The target is a histidine phosphatase family protein from Candidatus Uhrbacteria.

Target sequence: MNYNFTDSVLLVIRHGEFDKFGRMTEDSFKQALSFGQTHLSNITLAGVVISEKIRTLITAATICRGGGAQTDSGFCSLHDSGSDDIAQIKTELIKICLQIIDKNKKGVGGNLLMVTHLPILIAINKEAGGNSALVFPPLSGLMINLDPLSGKFTIIERMC

Starting minibinder: MEKFDYSEEGVRKLLKKLIKIFKEILEAENPEERLKLIIKALKVLGMSKSTIKQVEKAWRKLQQ

This is the structural model for those sequences.
Amino acid sequence: MNYNFTDSVLLVIRHGEFDKFGRMTEDSFKQALSFGQTHLSNITLAGVVISEKIRTLITAATICRGGGAQTDSGFCSLHDSGSDDIAQIKTELIKICLQIIDKNKKGVGGNLLMVTHLPILIAINKEAGGNSALVFPPLSGLMINLDPLSGKFTIIERMC
Amino acid sequence: MEKFDYSEEGVRKLLKKLIKIFKEILEAENPEERLKLIIKALKVLGMSKSTIKQVEKAWRKLQQ
């Protein structure tokens, strides 16, 4: 498997658990902080992808707090939480990846944190050729390599 | 920006602040008040001014 310097690494994760009053549960809060410490403590994020639902925003911010990855690149985009149209999702992700490459002096891709919803994560797993039997509890997901020229997703590893 | 205390006590203290803000977000009467409260939560979580501006821009765009 060959990865190019222009490829981007996507950390695609299901949002944490929120109660019916829109409050992040204590367990999910701790898990999001721990996820950040485990997966983000030694990387610089080029951007964050979330949906219009506040639970994805709060989950992403909590993950970043846990990792200490306070990136000045900020959030790159929001997507429709009700749409698992993989072609549209890929188009938007490719656009973000190309923008990152264009802004980097060496034309290098970047790391993206994507906090999303179960149907979208399942669609991404399928597009990347992942095991259809995988389950994705809150704050789990996939580390994916995206080649912005071909649009190919390649699963690097599963994140718990 | 203050260093985050990752101890159990530090985590619980941060969560207490956020719970109060989440309640205010749920009770907000209009979109502008809600957005201000969302921004407050992001500040408590330590997000940069630049990131918060991009979030605000993206959220306002979704209202179009």

Every structure here, and every verdict on binding, is computed rather than measured.

## Candidate 1: L42F

Problem: Is the L42F variant predicted to out-bind the baseline, our starting design?

Solution: No, it falls short. L42, in the binder's second helix, rests against target L57. Phenylalanine yields no reliable pose, so crowding by its larger ring is only a guess.

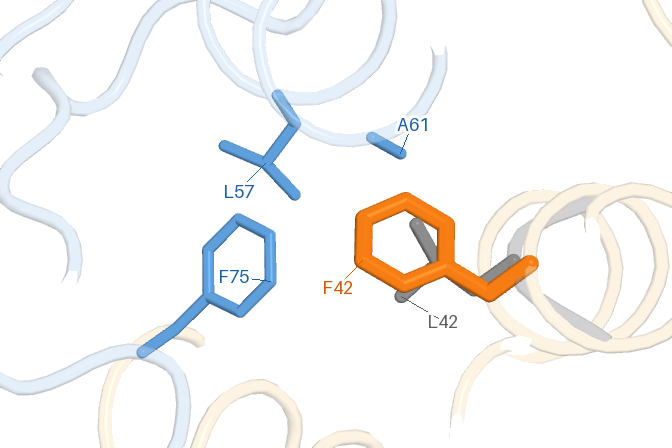
L42F near target L57, A61 and F75, with the old side chain gray, the new one orange and target residues blue. The close-ups each come from a single predicted structure, whose polar contacts are dashed; the text goes by what most predictions agree on, which may be fewer bonds.

## Candidate 2: F4L

Problem: Which way does predicted binding move with F4L?

Solution: It stays about flat. Position 4, in the binder's opening loop, touches target L33 and R65 with either side chain, so the ring seems optional. The baseline keeps F4.

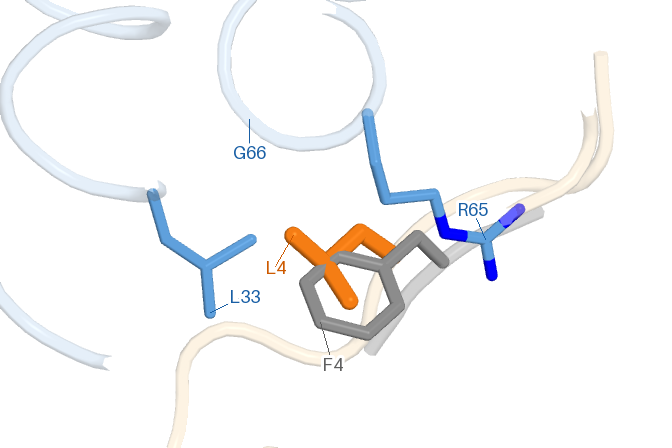
F4L beside target L33, R65 and G66.

## Candidate 3: F22Y and L42F

Problem: Are F22Y and L42F together expected to help or harm binding?

Solution: They harm it. F22, in the binder's first helix, lies against target R23 and I58, but this variant cannot be placed with confidence. L42F already loses alone, so tyrosine's effect is unclear.

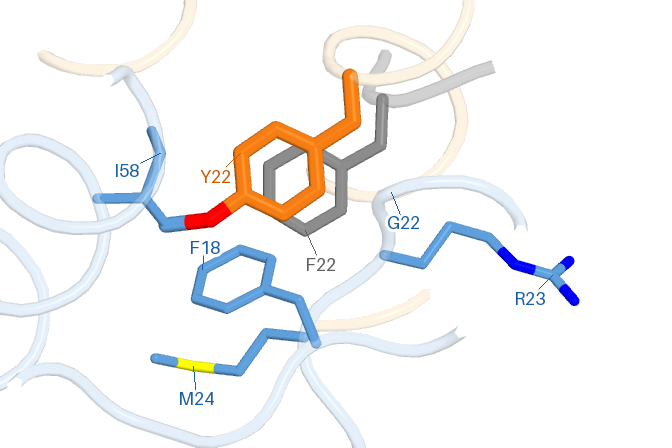
F22Y among target F18, R23, M24 and I58.

## Candidate 4: F4Y and L42E

Problem: Do F4Y and L42E make the modelled binder stickier?

Solution: No, far less sticky, and no dependable pose emerges. Putting a charge against the target's oily L57 is a plausible cause, though the hydroxyl added near target L33 and R65 could contribute.

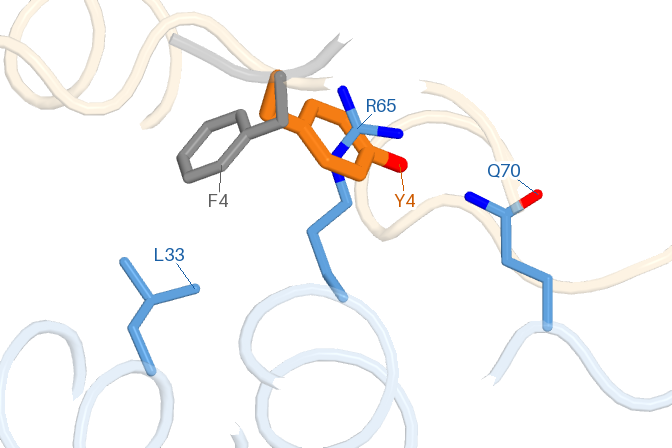
F4Y, laid onto the baseline's pose, near target L33, R65 and Q70.

## Candidate 5: L15H and I19N

Problem: Suppose we swap in L15H and I19N. Would predicted binding get an upgrade?

Solution: Yes, a large one. Both sit in the binder's first helix. H15 keeps leucine's contacts with target E26 and F29 and adds a hydrogen bond to the backbone of target M24. N19 reaches target R23, where isoleucine had no lasting partner.

Polar side chains may suit this target loop, but neither substitution can claim the gain alone. The pair enters the baseline.

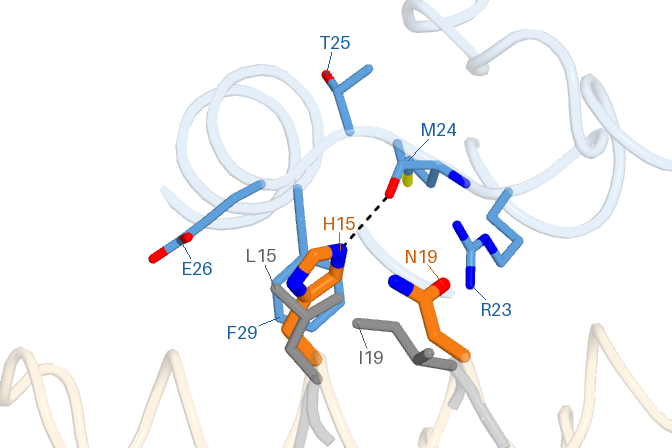
L15H and I19N beside target R23, M24, E26 and F29.

## Candidate 6: L26N

Problem: For predicted binding, is L26N an upgrade or a downgrade?

Solution: An upgrade. Further along the binder's first helix, L26 only grazes target F21. Asparagine hydrogen-bonds to that residue's backbone and nestles against target F21 and G22. Its amide probably makes better use of the loop's available backbone. L26N joins the baseline.

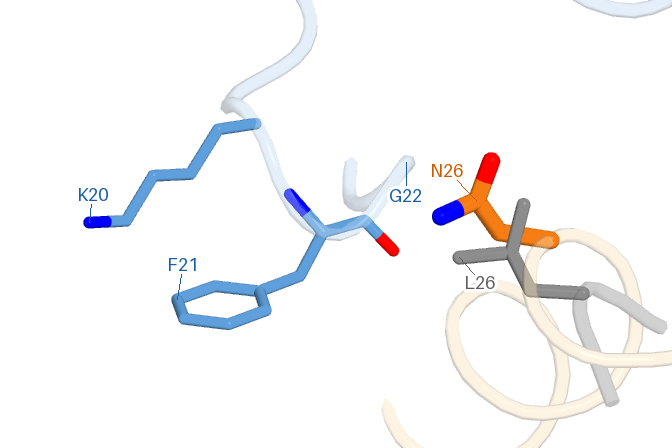
L26N next to target K20, F21 and G22.

## Candidate 7: L45A

Problem: Can L45A out-bind the baseline in the prediction?

Solution: No, it falls far short. L45, in the binder's second helix, contacts target A61 and R65, and its backbone hydrogen-bonds to R65. Alanine keeps only the A61 contact, likely leaving a gap against the target helix.

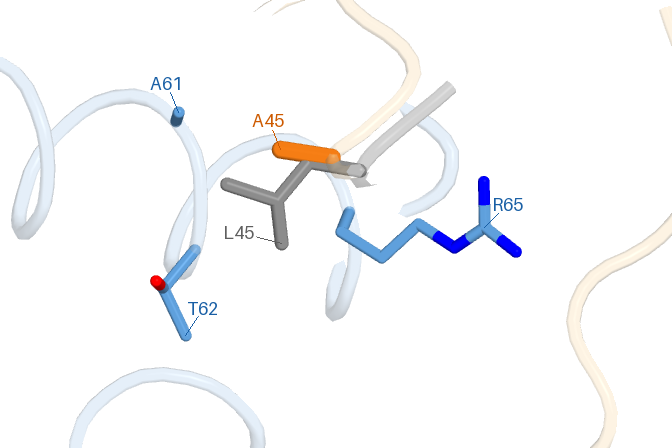
L45A facing target A61, T62 and R65.

## Candidate 8: H15L and N19K

Problem: Where does computed binding go with H15L and N19K?

Solution: Downward. Both binder positions keep their packing partners but lose their hydrogen bonds to target M24. Lysine also brings a positive charge beside target R23, which may repel it, though this pair alone cannot separate the causes.

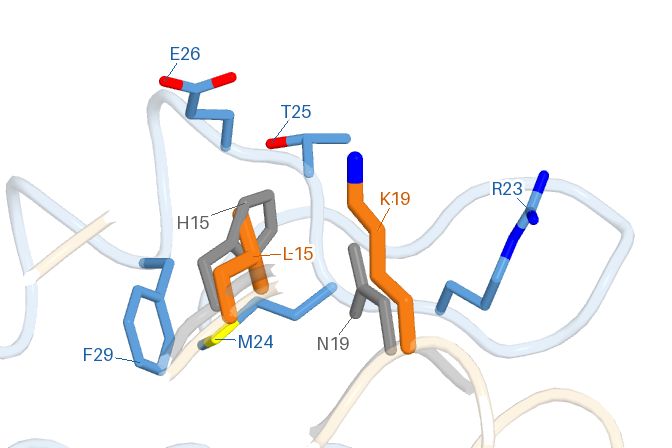
H15L and N19K near target R23, M24, E26 and F29.

## Candidate 9: E2Q and M47V

Problem: Do E2Q and M47V help or harm predicted binding?

Solution: Neither, really. Both lie in binder loops. Position 2 skims target R65 before and after, while position 47 brushes target A61 and trades C64 for Q70. Such light contacts probably count for little, and neither substitution is kept.

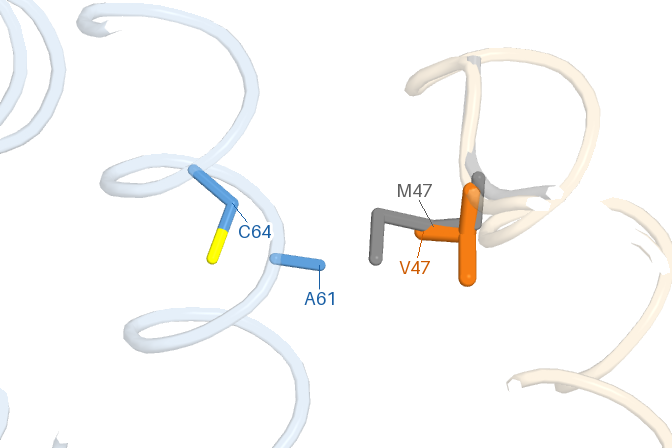
M47V near target A61 and C64.

## Candidate 10: V11H

Problem: Is V11H expected to make the binder stickier?

Solution: No, much less sticky. V11, in the binder's first helix, sits against target F29 and L33. Histidine loses F29, suggesting that a larger, polar ring fits this hydrophobic patch poorly.

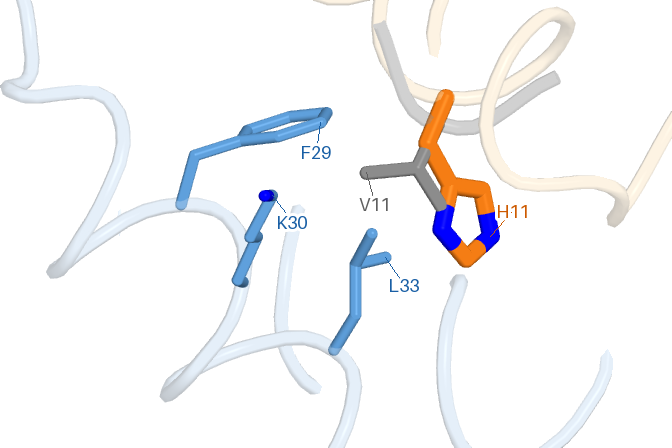
V11H by target F29, K30 and L33.

## Candidate 11: H15L and N19D

Problem: Would swapping in H15L and N19D upgrade modelled binding?

Solution: No, it is a wash, and the baseline stands. Both hydrogen bonds to target M24 disappear, as in candidate 8, yet aspartate holds level where lysine loses. That points to charge at binder position 19: an acid may complement target R23 enough to offset the missing bonds.

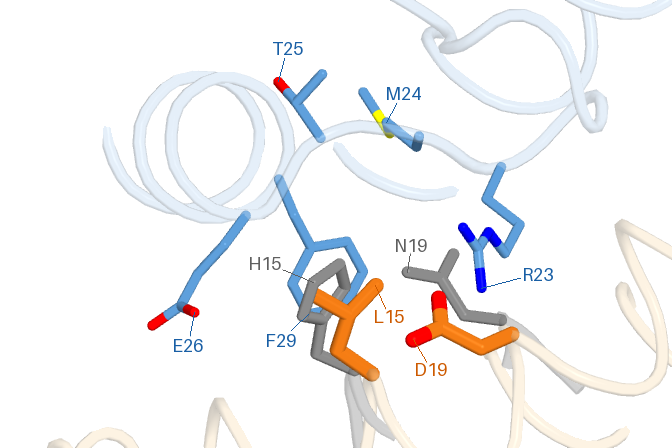
H15L and N19D alongside target R23, M24, E26 and F29.

## Candidate 12: L42I

Problem: Is L42I a predicted upgrade or downgrade for binding?

Solution: Neither; it is a sideways move. In this baseline, binder L42 just grazes target A61. Isoleucine meets target L57, while a few contacts along the first helix fade. The site seems to accept aliphatic side chains of this size. L42 stays.

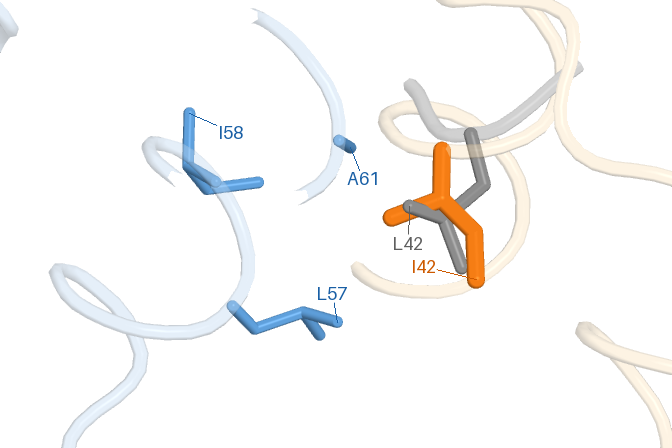
L42I near target L57, I58 and A61.

## Candidate 13: I25M

Problem: Is the I25M variant expected to out-bind the baseline?

Solution: No, it falls short. I25, in the binder's first helix, only brushes target I54, and methionine finds no steady partner. So small a local change hardly explains the drop, although binder N19, F22 and K23 also lose contacts with target R23 or M24.

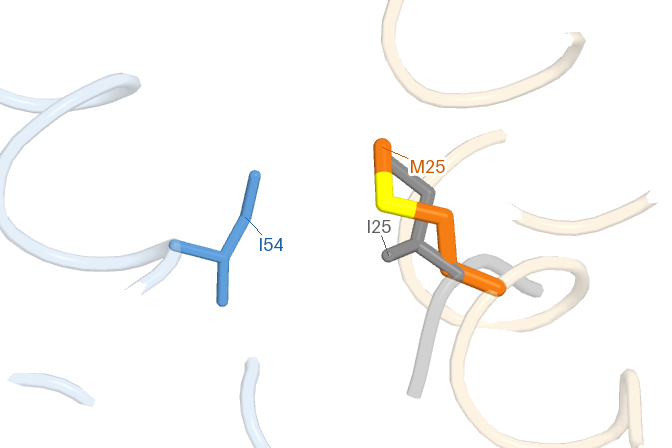
I25M near target I54.

## Candidate 14: V11I and H15N

Problem: In which direction do V11I and H15N move predicted binding?

Solution: Sharply downward. Binder I11 keeps target F29 and L33 and adds K30. Binder N15 keeps F29 but loses E26 and the M24 hydrogen bond, and N19 loses its M24 bond too.

Candidate 11 ties without those bonds, so poorer packing at 15 or crowding at 11 may matter more. The two cannot be told apart.

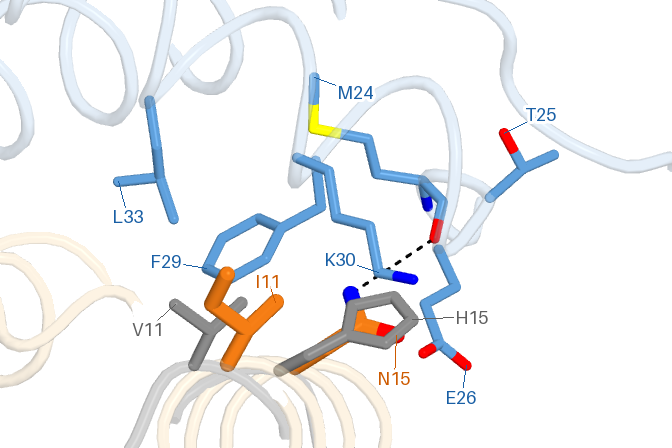
V11I and H15N beside target M24, E26, F29, K30 and L33.

## Candidate 15: L18M

Problem: Should we expect L18M to help or harm binding?

Solution: It harms it. Position 18, in the binder's first helix, touches target F29 with either side chain, so that contact does not explain the loss. Flexible methionine may fit less snugly than branched leucine.

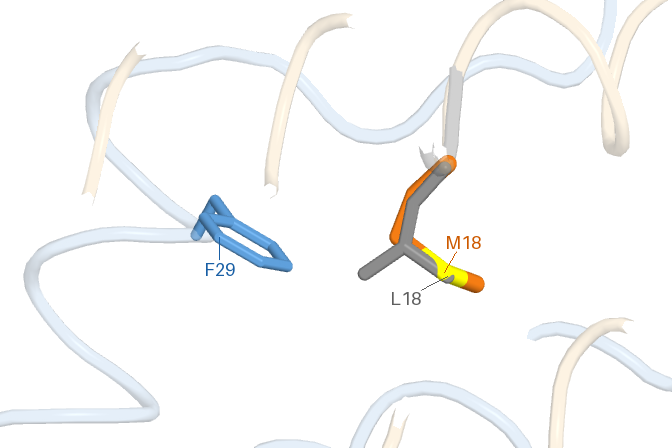
L18M against target F29.

## Candidate 16: N19E

Problem: Does N19E make the binder stickier in the model?

Solution: No, about equally sticky. Glutamate gives up the hydrogen bond to target M24 but stays against R23. As with aspartate, favorable charge may compensate, though no salt bridge appears. N19 remains.

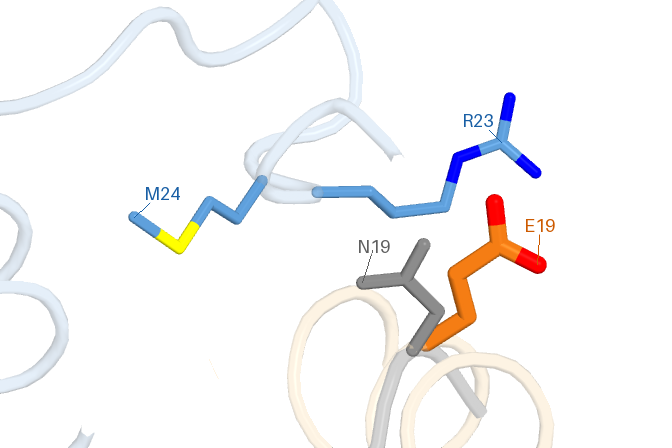
N19E next to target R23 and M24.

## Candidate 17: F22L

Problem: Suppose F22L goes in. Is that a predicted upgrade for binding?

Solution: Yes, an upgrade. Binder F22 contacts target R23, M24 and I58. Leucine keeps R23 and I58 and exchanges M24 for F18, so the smaller hydrophobe may settle more comfortably between the target's loop and helix. F22L enters the baseline.

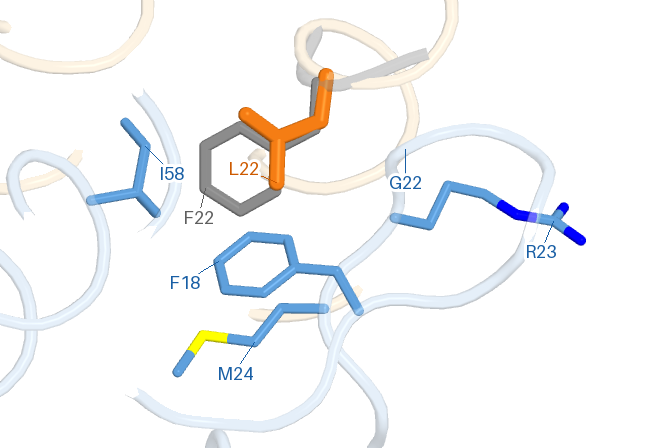
F22L among target F18, R23, M24 and I58.

## Candidate 18: H15L and W59Y

Problem: For computed binding, are H15L and W59Y an upgrade or a downgrade?

Solution: Neither, so the baseline holds. Binder L15 again keeps target E26 and F29 without the M24 bond. In the binder's third helix, W59 covers target I50, E52, I54 and L57. Tyrosine packs only against L57 but hydrogen-bonds to the E52 backbone, perhaps a fair trade.

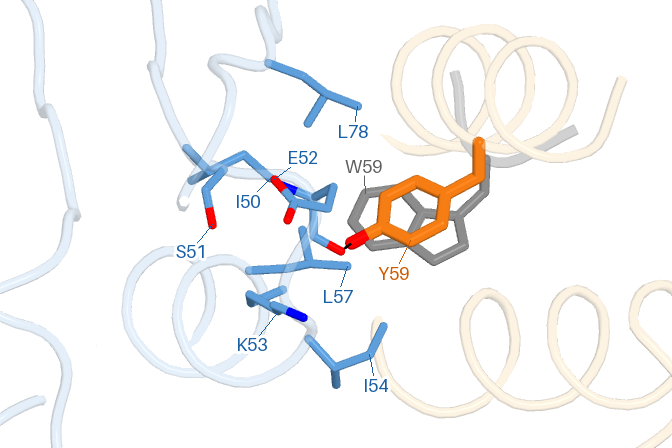
W59Y near target I50, E52, I54 and L57.

## Candidate 19: E2P and F4L

Problem: Is a variant with E2P and F4L predicted to out-bind the baseline?

Solution: No, it ties and is set aside. In the binder's opening loop, E2 has no regular partner, whereas P2 makes a backbone hydrogen bond to target R65. L4 keeps R65 but loses target L33, and the salt bridge from binder E8 to target K30 lapses. The gains and losses may cancel.

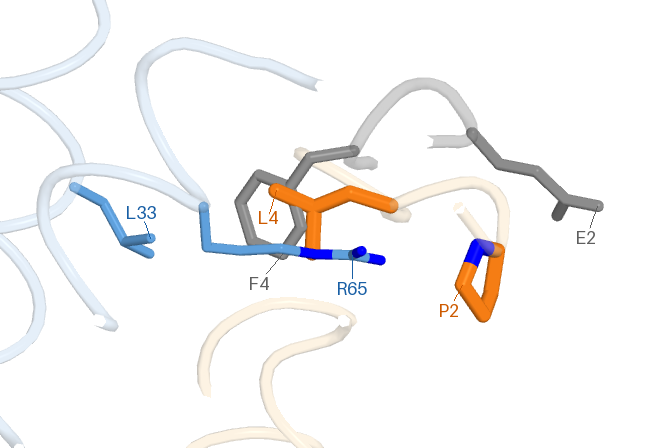
E2P and F4L near target L33 and R65.

## What this target wants

The best design is candidate 17, carrying L15H, I19N, F22L and L26N. Its interface is confidently modelled, and it is predicted to bind far better than the start.

Final sequence: MEKFDYSEEGVRKLHKKLNKILKEINEAENPEERLKLIIKALKVLGMSKSTIKQVEKAWRKLQQ

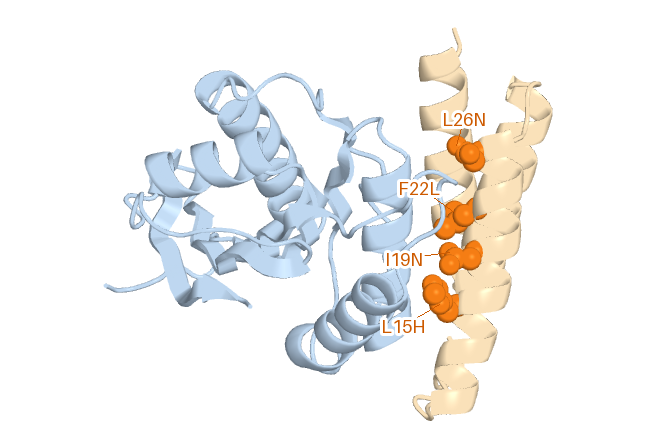
The whole final complex, with the target pale blue, the binder pale orange and side chains that differ from the start as orange spheres.

The predictions favor aliphatic side chains against the target's helices: binder V11 and L18 on target F29, leucine or isoleucine at 42 near L57, and L45 on A61. Leucine beats phenylalanine at 22, beside target F18 and I58.

Along the target loop from F21 to M24, they favor polar partners: asparagine at binder position 26 for backbone hydrogen bonding, and asparagine or an acid at 19 beside target R23. Position 15 packs against target E26 and F29 with histidine or, in some combinations, leucine.

Binder Y6, T51 and Q54 add hydrogen bonds to the target backbone, while V55 and L62 add packing, though none of these is varied. Positions 2, 4, 47 and 59 appear more forgiving.

The predictions argue against histidine at binder position 11, methionine at 18 or 25, lysine at 19, phenylalanine at 42 and alanine at 45. Glutamate at 42 and the V11I and H15N pair also look risky, although those substitutions appear only in combination.